User: The target is an enamine/imine deaminase. Where does this 80-residue minibinder sit on it?

Target sequence: MNIPLSKKRRVGSTLYLSGELGFDADRKIPEGIKAQTENCIANIKATLATEGMDLSNVVSATCYLTDPEDFAAFNEVYAAAFQEPYPVRTTVGSALMIDAKVEITVIAEA

Starting binder: SDEEDEEYEDLLFYALLANLRRVPEMRPDYDRVRELYYRYREEGLSRREVVRVLEEVLRRARGHRRIEASARALIEMLRR

A model of the two together, with the target as the first chain:
Amino acid sequence: MNIPLSKKRRVGSTLYLSGELGFDADRKIPEGIKAQTENCIANIKATLATEGMDLSNVVSATCYLTDPEDFAAFNEVYAAAFQEPYPVRTTVGSALMIDAKVEITVIAEA
Amino acid sequence: SDEEDEEYEDLLFYALLANLRRVPEMRPDYDRVRELYYRYREEGLSRREVVRVLEEVLRRARGHRRIEASARALIEMLRR
Repeated sequence: MNIPLSKKRRVGSTLYLSGELGFDADRKIPEGIKAQTENCIANIKATLATEGMDLSNVVSATCYLTDPEDFAAFNEVYAAAFQEPYPVRTTVGSALMIDAKVEITVIAEA
Repeated sequence: SDEEDEEYEDLLFYALLANLRRVPEMRPDYDRVRELYYRYREEGLSRREVVRVLEEVLRRARGHRRIEASARALIEMLRR
């Protein structure tokens, strides 16, 4: 592997995840923001599970959207996936290095 | 591992697509590379055939430094 990043890094009880994108099981990124957000969260869940964690362990989420007009649709999917107490969150508009609409990075606590 | 290499190839394809999308006159190449990726993963297109198409894209991208860099990176990966 030539990419200088880790998918996850555990430090004590804290798990840091790299940004996740909306790849599906066929390694494609679908066109819609809702489908991409659903896949992104599913990919985060899969990484958390390798450490015995789930979304309830997420304490911080940083969300990048390429189109601010996608916020409402993104937030609908996000709100359905998380429960109180919610992670602290930052959501910003930004270009991404990958042809995608959304990227999410989380920090989780065991 | 083979799995990590395939994931890296996927990222390089989507990075090239991101750069192509930002240049409107390259839209035909964007569409071509996206279709090329699907054929590569689903139809078993050979790496050599993929590289041939990417080299055509690289020639048309003359002067677009980000497109050139990402296309070269992908070609180099595929030739290994």

Advisor: It lies across a group of target loops. These present hydrophobic side chains such as F23, I29 and I98, the basic R27 and K28, and the acidic E31 and D99. The binder meets them mainly with helices 1 and 2. All structures and outcomes here are computed rather than measured, so real binding may differ.

User: The first mutant has Y30K and E42Q, in helix 2. Y30 hydrogen-bonds to target D99, and E42 forms a salt bridge with target K28. What is the verdict: tighter, looser or the same?

Advisor: Far looser, by prediction, with no reliable placement on the target. Disturbing both polar links may be the cause, but neither substitution can be blamed alone. The start remains the running best.

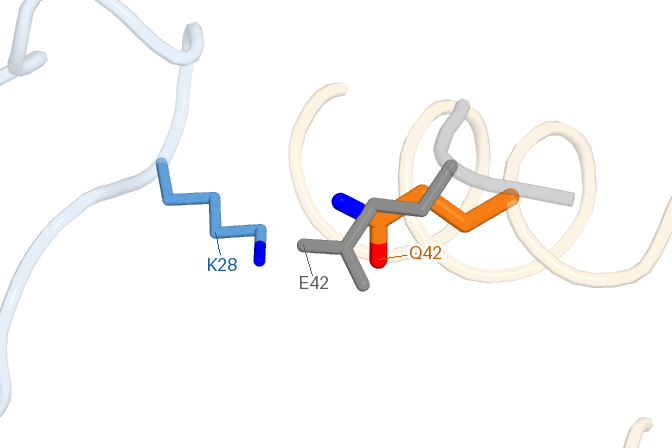
E42Q near target K28, overlaid on the earlier pose, with the old side chain gray, the new one orange and target residues blue. These views use one predicted model apiece and draw its polar contacts as dashes; the text follows the consensus of the predictions, so the two can differ.

User: Y14, in helix 1, contacts target F23, I29, I98 and D99 and hydrogen-bonds to the backbones of I29 and D99. R41, in helix 2, lies against the like-charged target R27. Any binding penalty from Y14F with R41E?

Advisor: Yes, a large predicted penalty, and the bound arrangement becomes uncertain. Phenylalanine lacks the hydroxyl that probably bonds to target I29, though the charge reversal could also contribute.

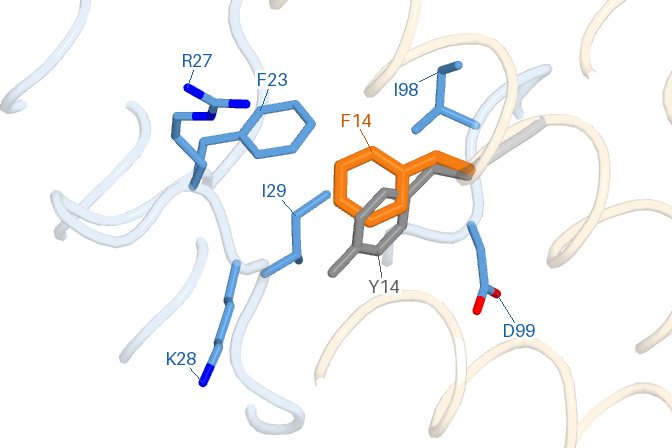
Y14F overlaid on the earlier pose, near target F23, I29, I98 and D99.

User: True or false: Y14L alone, in that same cluster of contacts, weakens binding.

Advisor: True, predicted binding is much weaker, with no settled pose. Leucine is hydrophobic but has neither ring nor hydroxyl, which suggests that this spot needs tyrosine's reach and hydrogen bonding.

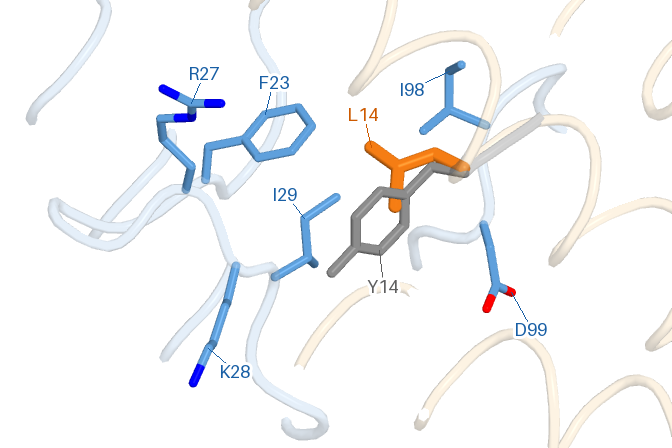
Y14L overlaid on the earlier pose, near target F23, I29, I98 and D99.

User: In helix 1, D5 grazes target M1, and A18 rests against target I98 and D99. Does D5E with A18S improve on the running best?

Advisor: No, predicted binding declines sharply, leaving no trustworthy contacts. Serine's hydroxyl may fit poorly in a snug, partly hydrophobic spot, but its effect is not separated from that of D5E.

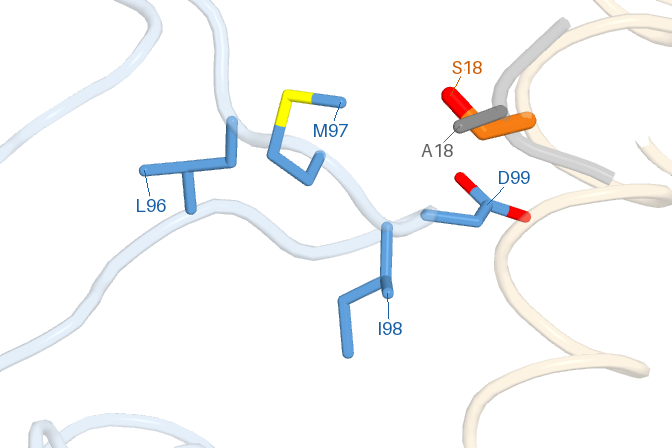
A18S beside target L96, M97, I98 and D99.

User: L11, in helix 1, nestles against target F23 and I98. Is L11W tighter, looser or the same?

Advisor: About the same, as modelled. Tryptophan keeps target I98 and exchanges F23 for M97, plausibly an even trade of hydrophobic contacts. The running best keeps leucine.

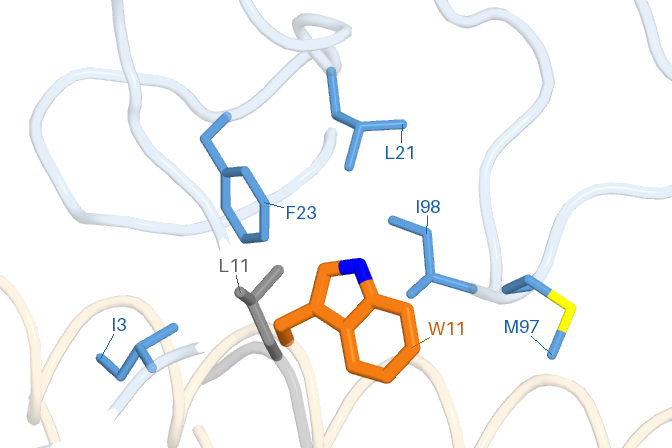
L11W among target I3, L21, F23, M97 and I98.

User: E42 both leans on target K28 and pairs with its charge. Any penalty from E42D?

Advisor: None; it is a predicted bonus. Aspartate keeps the salt bridge without the packing, and binder E6 gains a backbone hydrogen bond with target R27. The shorter acid may give up less flexibility on pairing. This mutant becomes the running best.

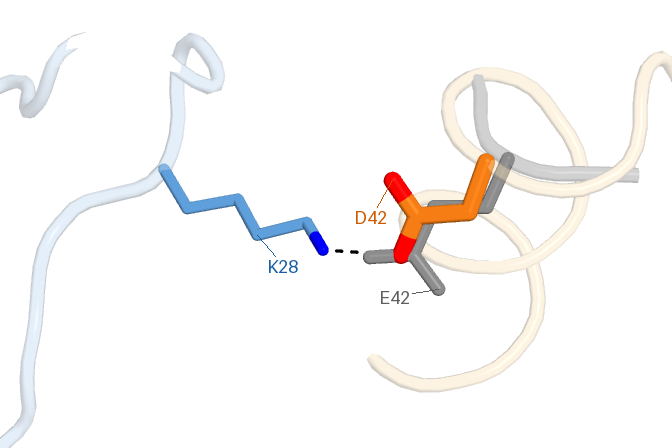
E42D beside target K28.

User: L17, in helix 1, lies against target D99. True or false: L17R makes a weaker binder.

Advisor: True, far weaker in the prediction, with no dependable pose. An opposite charge might seem suitable, but binder R21 already pairs with target D99, and another arginine may crowd or repel it.

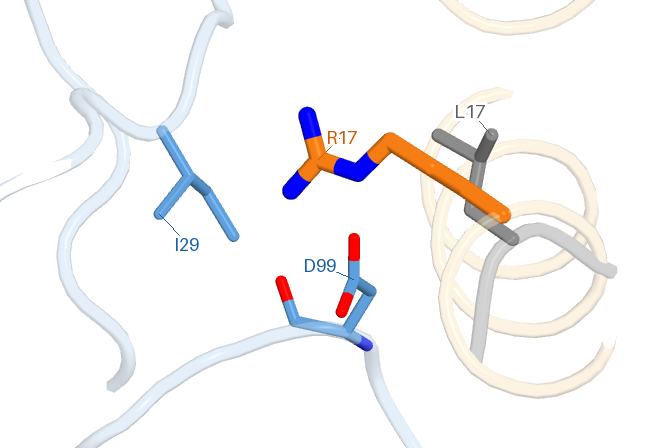
L17R overlaid on the earlier pose, near target I29 and D99.

User: L17Y with D42P changes that same contact and the salt bridge to target K28. Is binding better than in the running best?

Advisor: No, it is expected to fall steeply, and the placement is unresolved. Proline removes the charge and can disrupt a helix, while tyrosine may be too bulky. Either could be responsible.

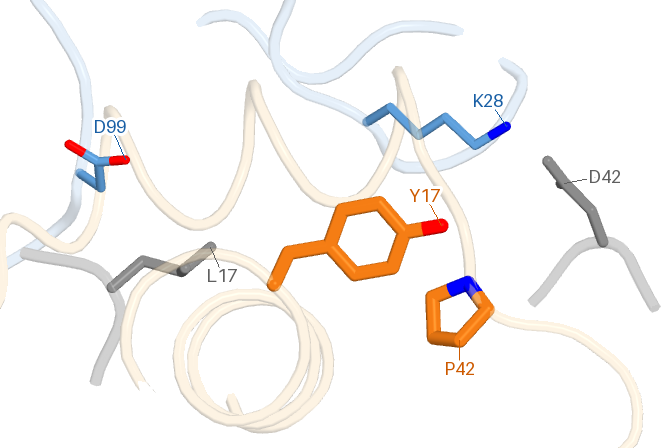
L17Y and D42P overlaid on the earlier pose, with target K28 and D99.

User: In helix 2, P28 has no lasting target contact, and R34 forms a salt bridge with target E31. Your verdict on P28G with R34K?

Advisor: Tighter, by prediction. Lysine keeps the bridge, and glycine makes no steady contact either. Lysine may suit the spacing, or removing proline may relax the helix; the contacts do not settle it. Both substitutions join E42D in the running best.

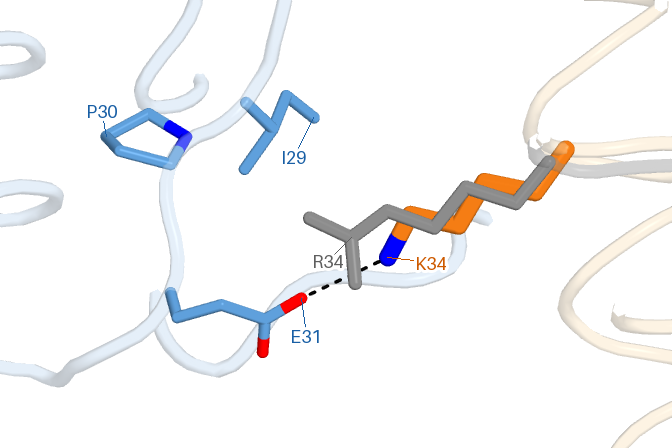
R34K near target I29, P30 and E31.

User: K34 now pairs with target E31, and M77, in helix 4, touches target M1. Is there a cost to K34Y with M77W?

Advisor: Yes, a heavy computed cost, with no clear binding position. Tyrosine cannot form the salt bridge, a plausible cause, although the larger tryptophan could also interfere.

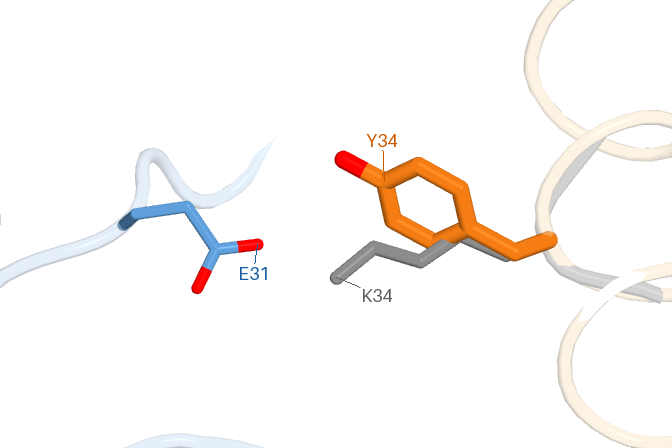
K34Y overlaid on the earlier pose, beside target E31.

User: True or false: D42W, replacing the acid paired with target K28, weakens binding.

Advisor: True, modelled binding is much weaker, and no convincing complex emerges. A bulky neutral ring cannot balance the lysine's charge, so this position appears to favor an acid.

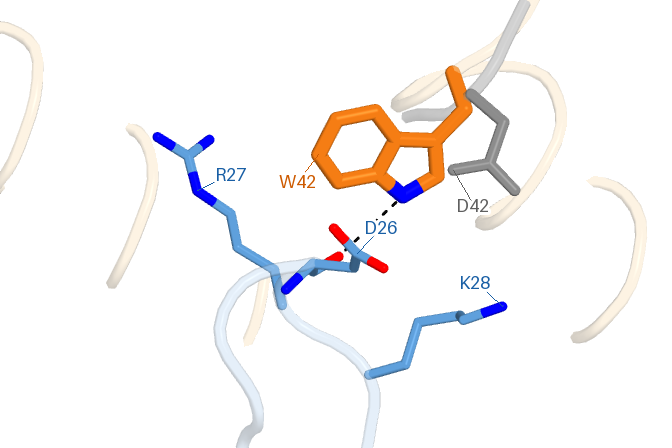
D42W near target D26, R27 and K28.

User: D10, in helix 1, touches target F23 and R27 and forms a salt bridge with the latter. Does D10A improve on the running best?

Advisor: Yes, predicted binding improves. Alanine keeps only the F23 contact. Binder E7 gains salt bridges to target K7 and R27, and binder Y8 reaches target N2, while binder E6 loses its backbone hydrogen bond. A methyl group probably suits the aromatic neighbor better than an acid does, with E7 taking over the charge pairing. D10A is carried forward.

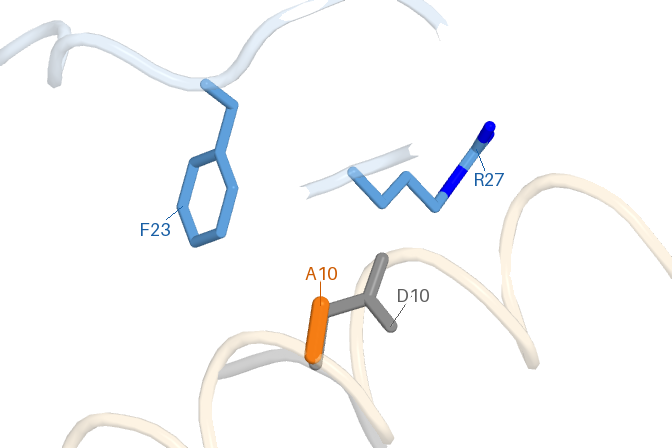
D10A beside target F23 and R27.

User: Y38, in helix 2, rests on target K28, while L78, in helix 4, has no regular target contact. Is Y38R with L78V tighter, looser or the same?

Advisor: Much looser, as computed, with no reliable pose. Arginine may repel the target's lysine, or valine may disturb the binder's own fold; this pair cannot distinguish the two.

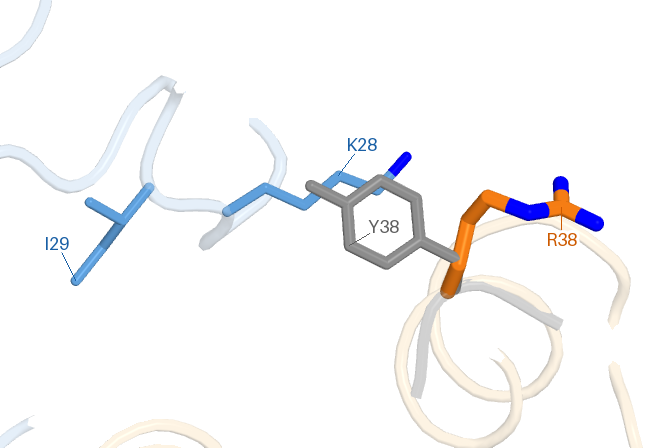
Y38R overlaid on the earlier pose, near target K28 and I29.

User: Y37, in helix 2, lies against target R27 and hydrogen-bonds to its backbone. Any penalty from Y37F?

Advisor: Yes, a predicted penalty. Phenylalanine only brushes target R27 and K28, and binder Y8 loses target N2. The hydroxyl's hydrogen bond probably holds the ring against the loop, so tyrosine stays.

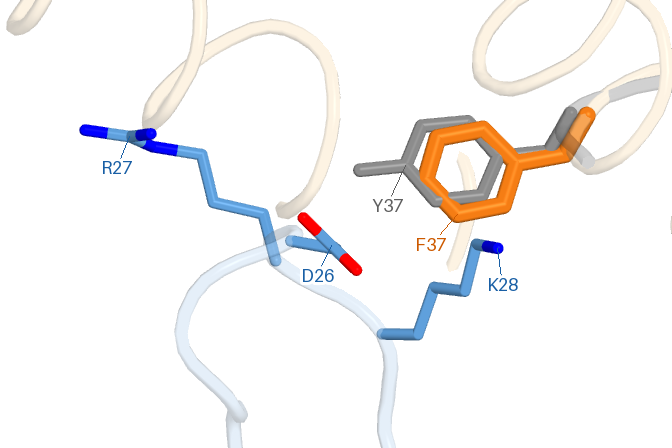
Y37F beside target D26, R27 and K28.

User: Y8, in helix 1, sits against target N2 and I3. True or false: Y8I makes a weaker binder.

Advisor: True, it is predicted to be far weaker. Isoleucine holds no steady target contact, and binder Y37 loses its packing against target R27. The shorter, branched side chain probably cannot reach the target's N-terminal stretch.

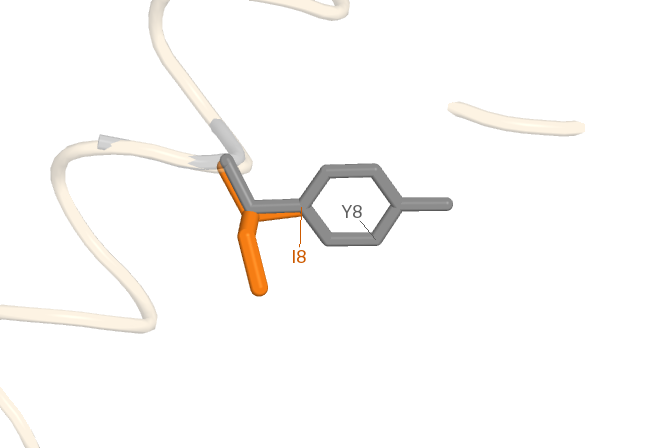
Y8I, with the old binder overlaid on the new pose and no target residue close enough to draw.

User: R80, at the binder's tail, has no consistent target contact. Does R80I bind better than the running best?

Advisor: No, predicted binding is on a par. Isoleucine does not engage the target either, which likely explains the indifference. Arginine stays.

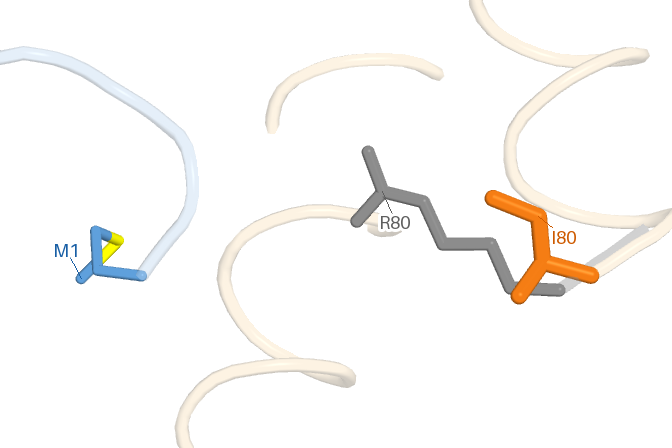
R80I with target M1.

User: Back at L17, which rests on target D99, what is the verdict on L17Q?

Advisor: Looser, in the model. Glutamine still touches D99, but binder E7 loses its bridge to target R27, and binder Y8 and Y14 lose target N2 and K28, respectively. Leucine's compact, nonpolar shape may help seat the whole helix, so it stays.

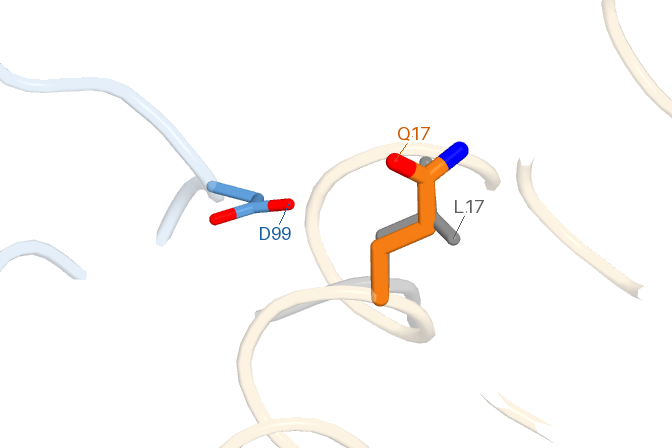
L17Q beside target D99.

User: Any penalty from K34Y alone, replacing the salt-bridge partner of target E31?

Advisor: Yes, a large predicted one, with no well-defined pose. This substitution is therefore damaging even without M77W, probably because the target's acid needs a positive partner.

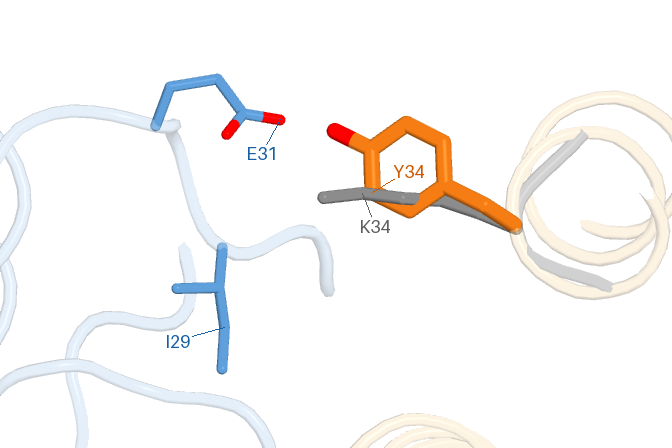
K34Y overlaid on the earlier pose, near target I29 and E31.

User: True or false: R80G, at the tail position with no steady contact, weakens binding.

Advisor: False; computed binding barely shifts. Glycine also stays free of the target. Binder Y8 loses target N2, which suggests that this contact matters little by itself. The running best is unchanged.

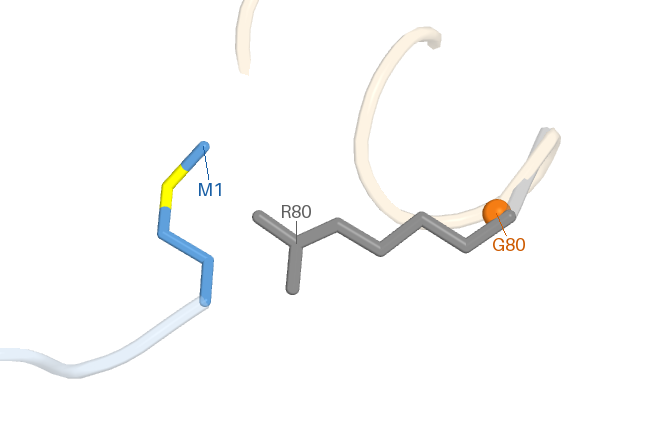
R80G with target M1.

User: Which design is best overall?

Advisor: The one carrying D10A, P28G, R34K and E42D. It is predicted to bind far better than the start, and its interface is modelled with confidence.

Final binder: SDEEDEEYEALLFYALLANLRRVPEMRGDYDRVKELYYRYRDEGLSRREVVRVLEEVLRRARGHRRIEASARALIEMLRR

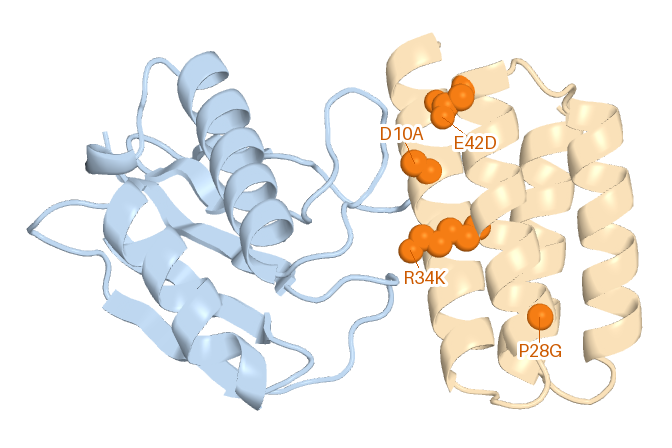
The final complex, with the target pale blue, the binder pale orange and side chains that differ from the start as orange spheres.

User: What does this target want from a binder?

Advisor: The predictions favor a largely nonpolar face on helix 1, centered on Y14, which lies among target F23, I29 and I98 and hydrogen-bonds to the loop backbone. Around it, they favor tyrosine at binder position 8 to reach the target's N-terminus, alanine at 10 beside target F23, and leucine at 17. Position 11 accepts leucine or tryptophan. Alanine looks safer at 18, though that evidence comes from a double substitution.

On helix 2, they favor matched charges: a positive side chain at 34 for target E31, and an acid at 42, preferably aspartate, for target K28. Tyrosine at 37 supplies a hydrogen bond to the backbone of target R27. Binder Y30 and Y38 also seem worth keeping, although each is changed only alongside another residue.

The predictions argue against swapping the tyrosines at 8 and 14 for aliphatic side chains, removing the hydroxyl at 37, placing arginine or glutamine at 17, and putting aromatic rings in place of the charges at 34 and 42. A salt bridge need not always be kept, as position 10 suggests, if a neighbor can take over its partner. The tail position 80 makes little predicted difference.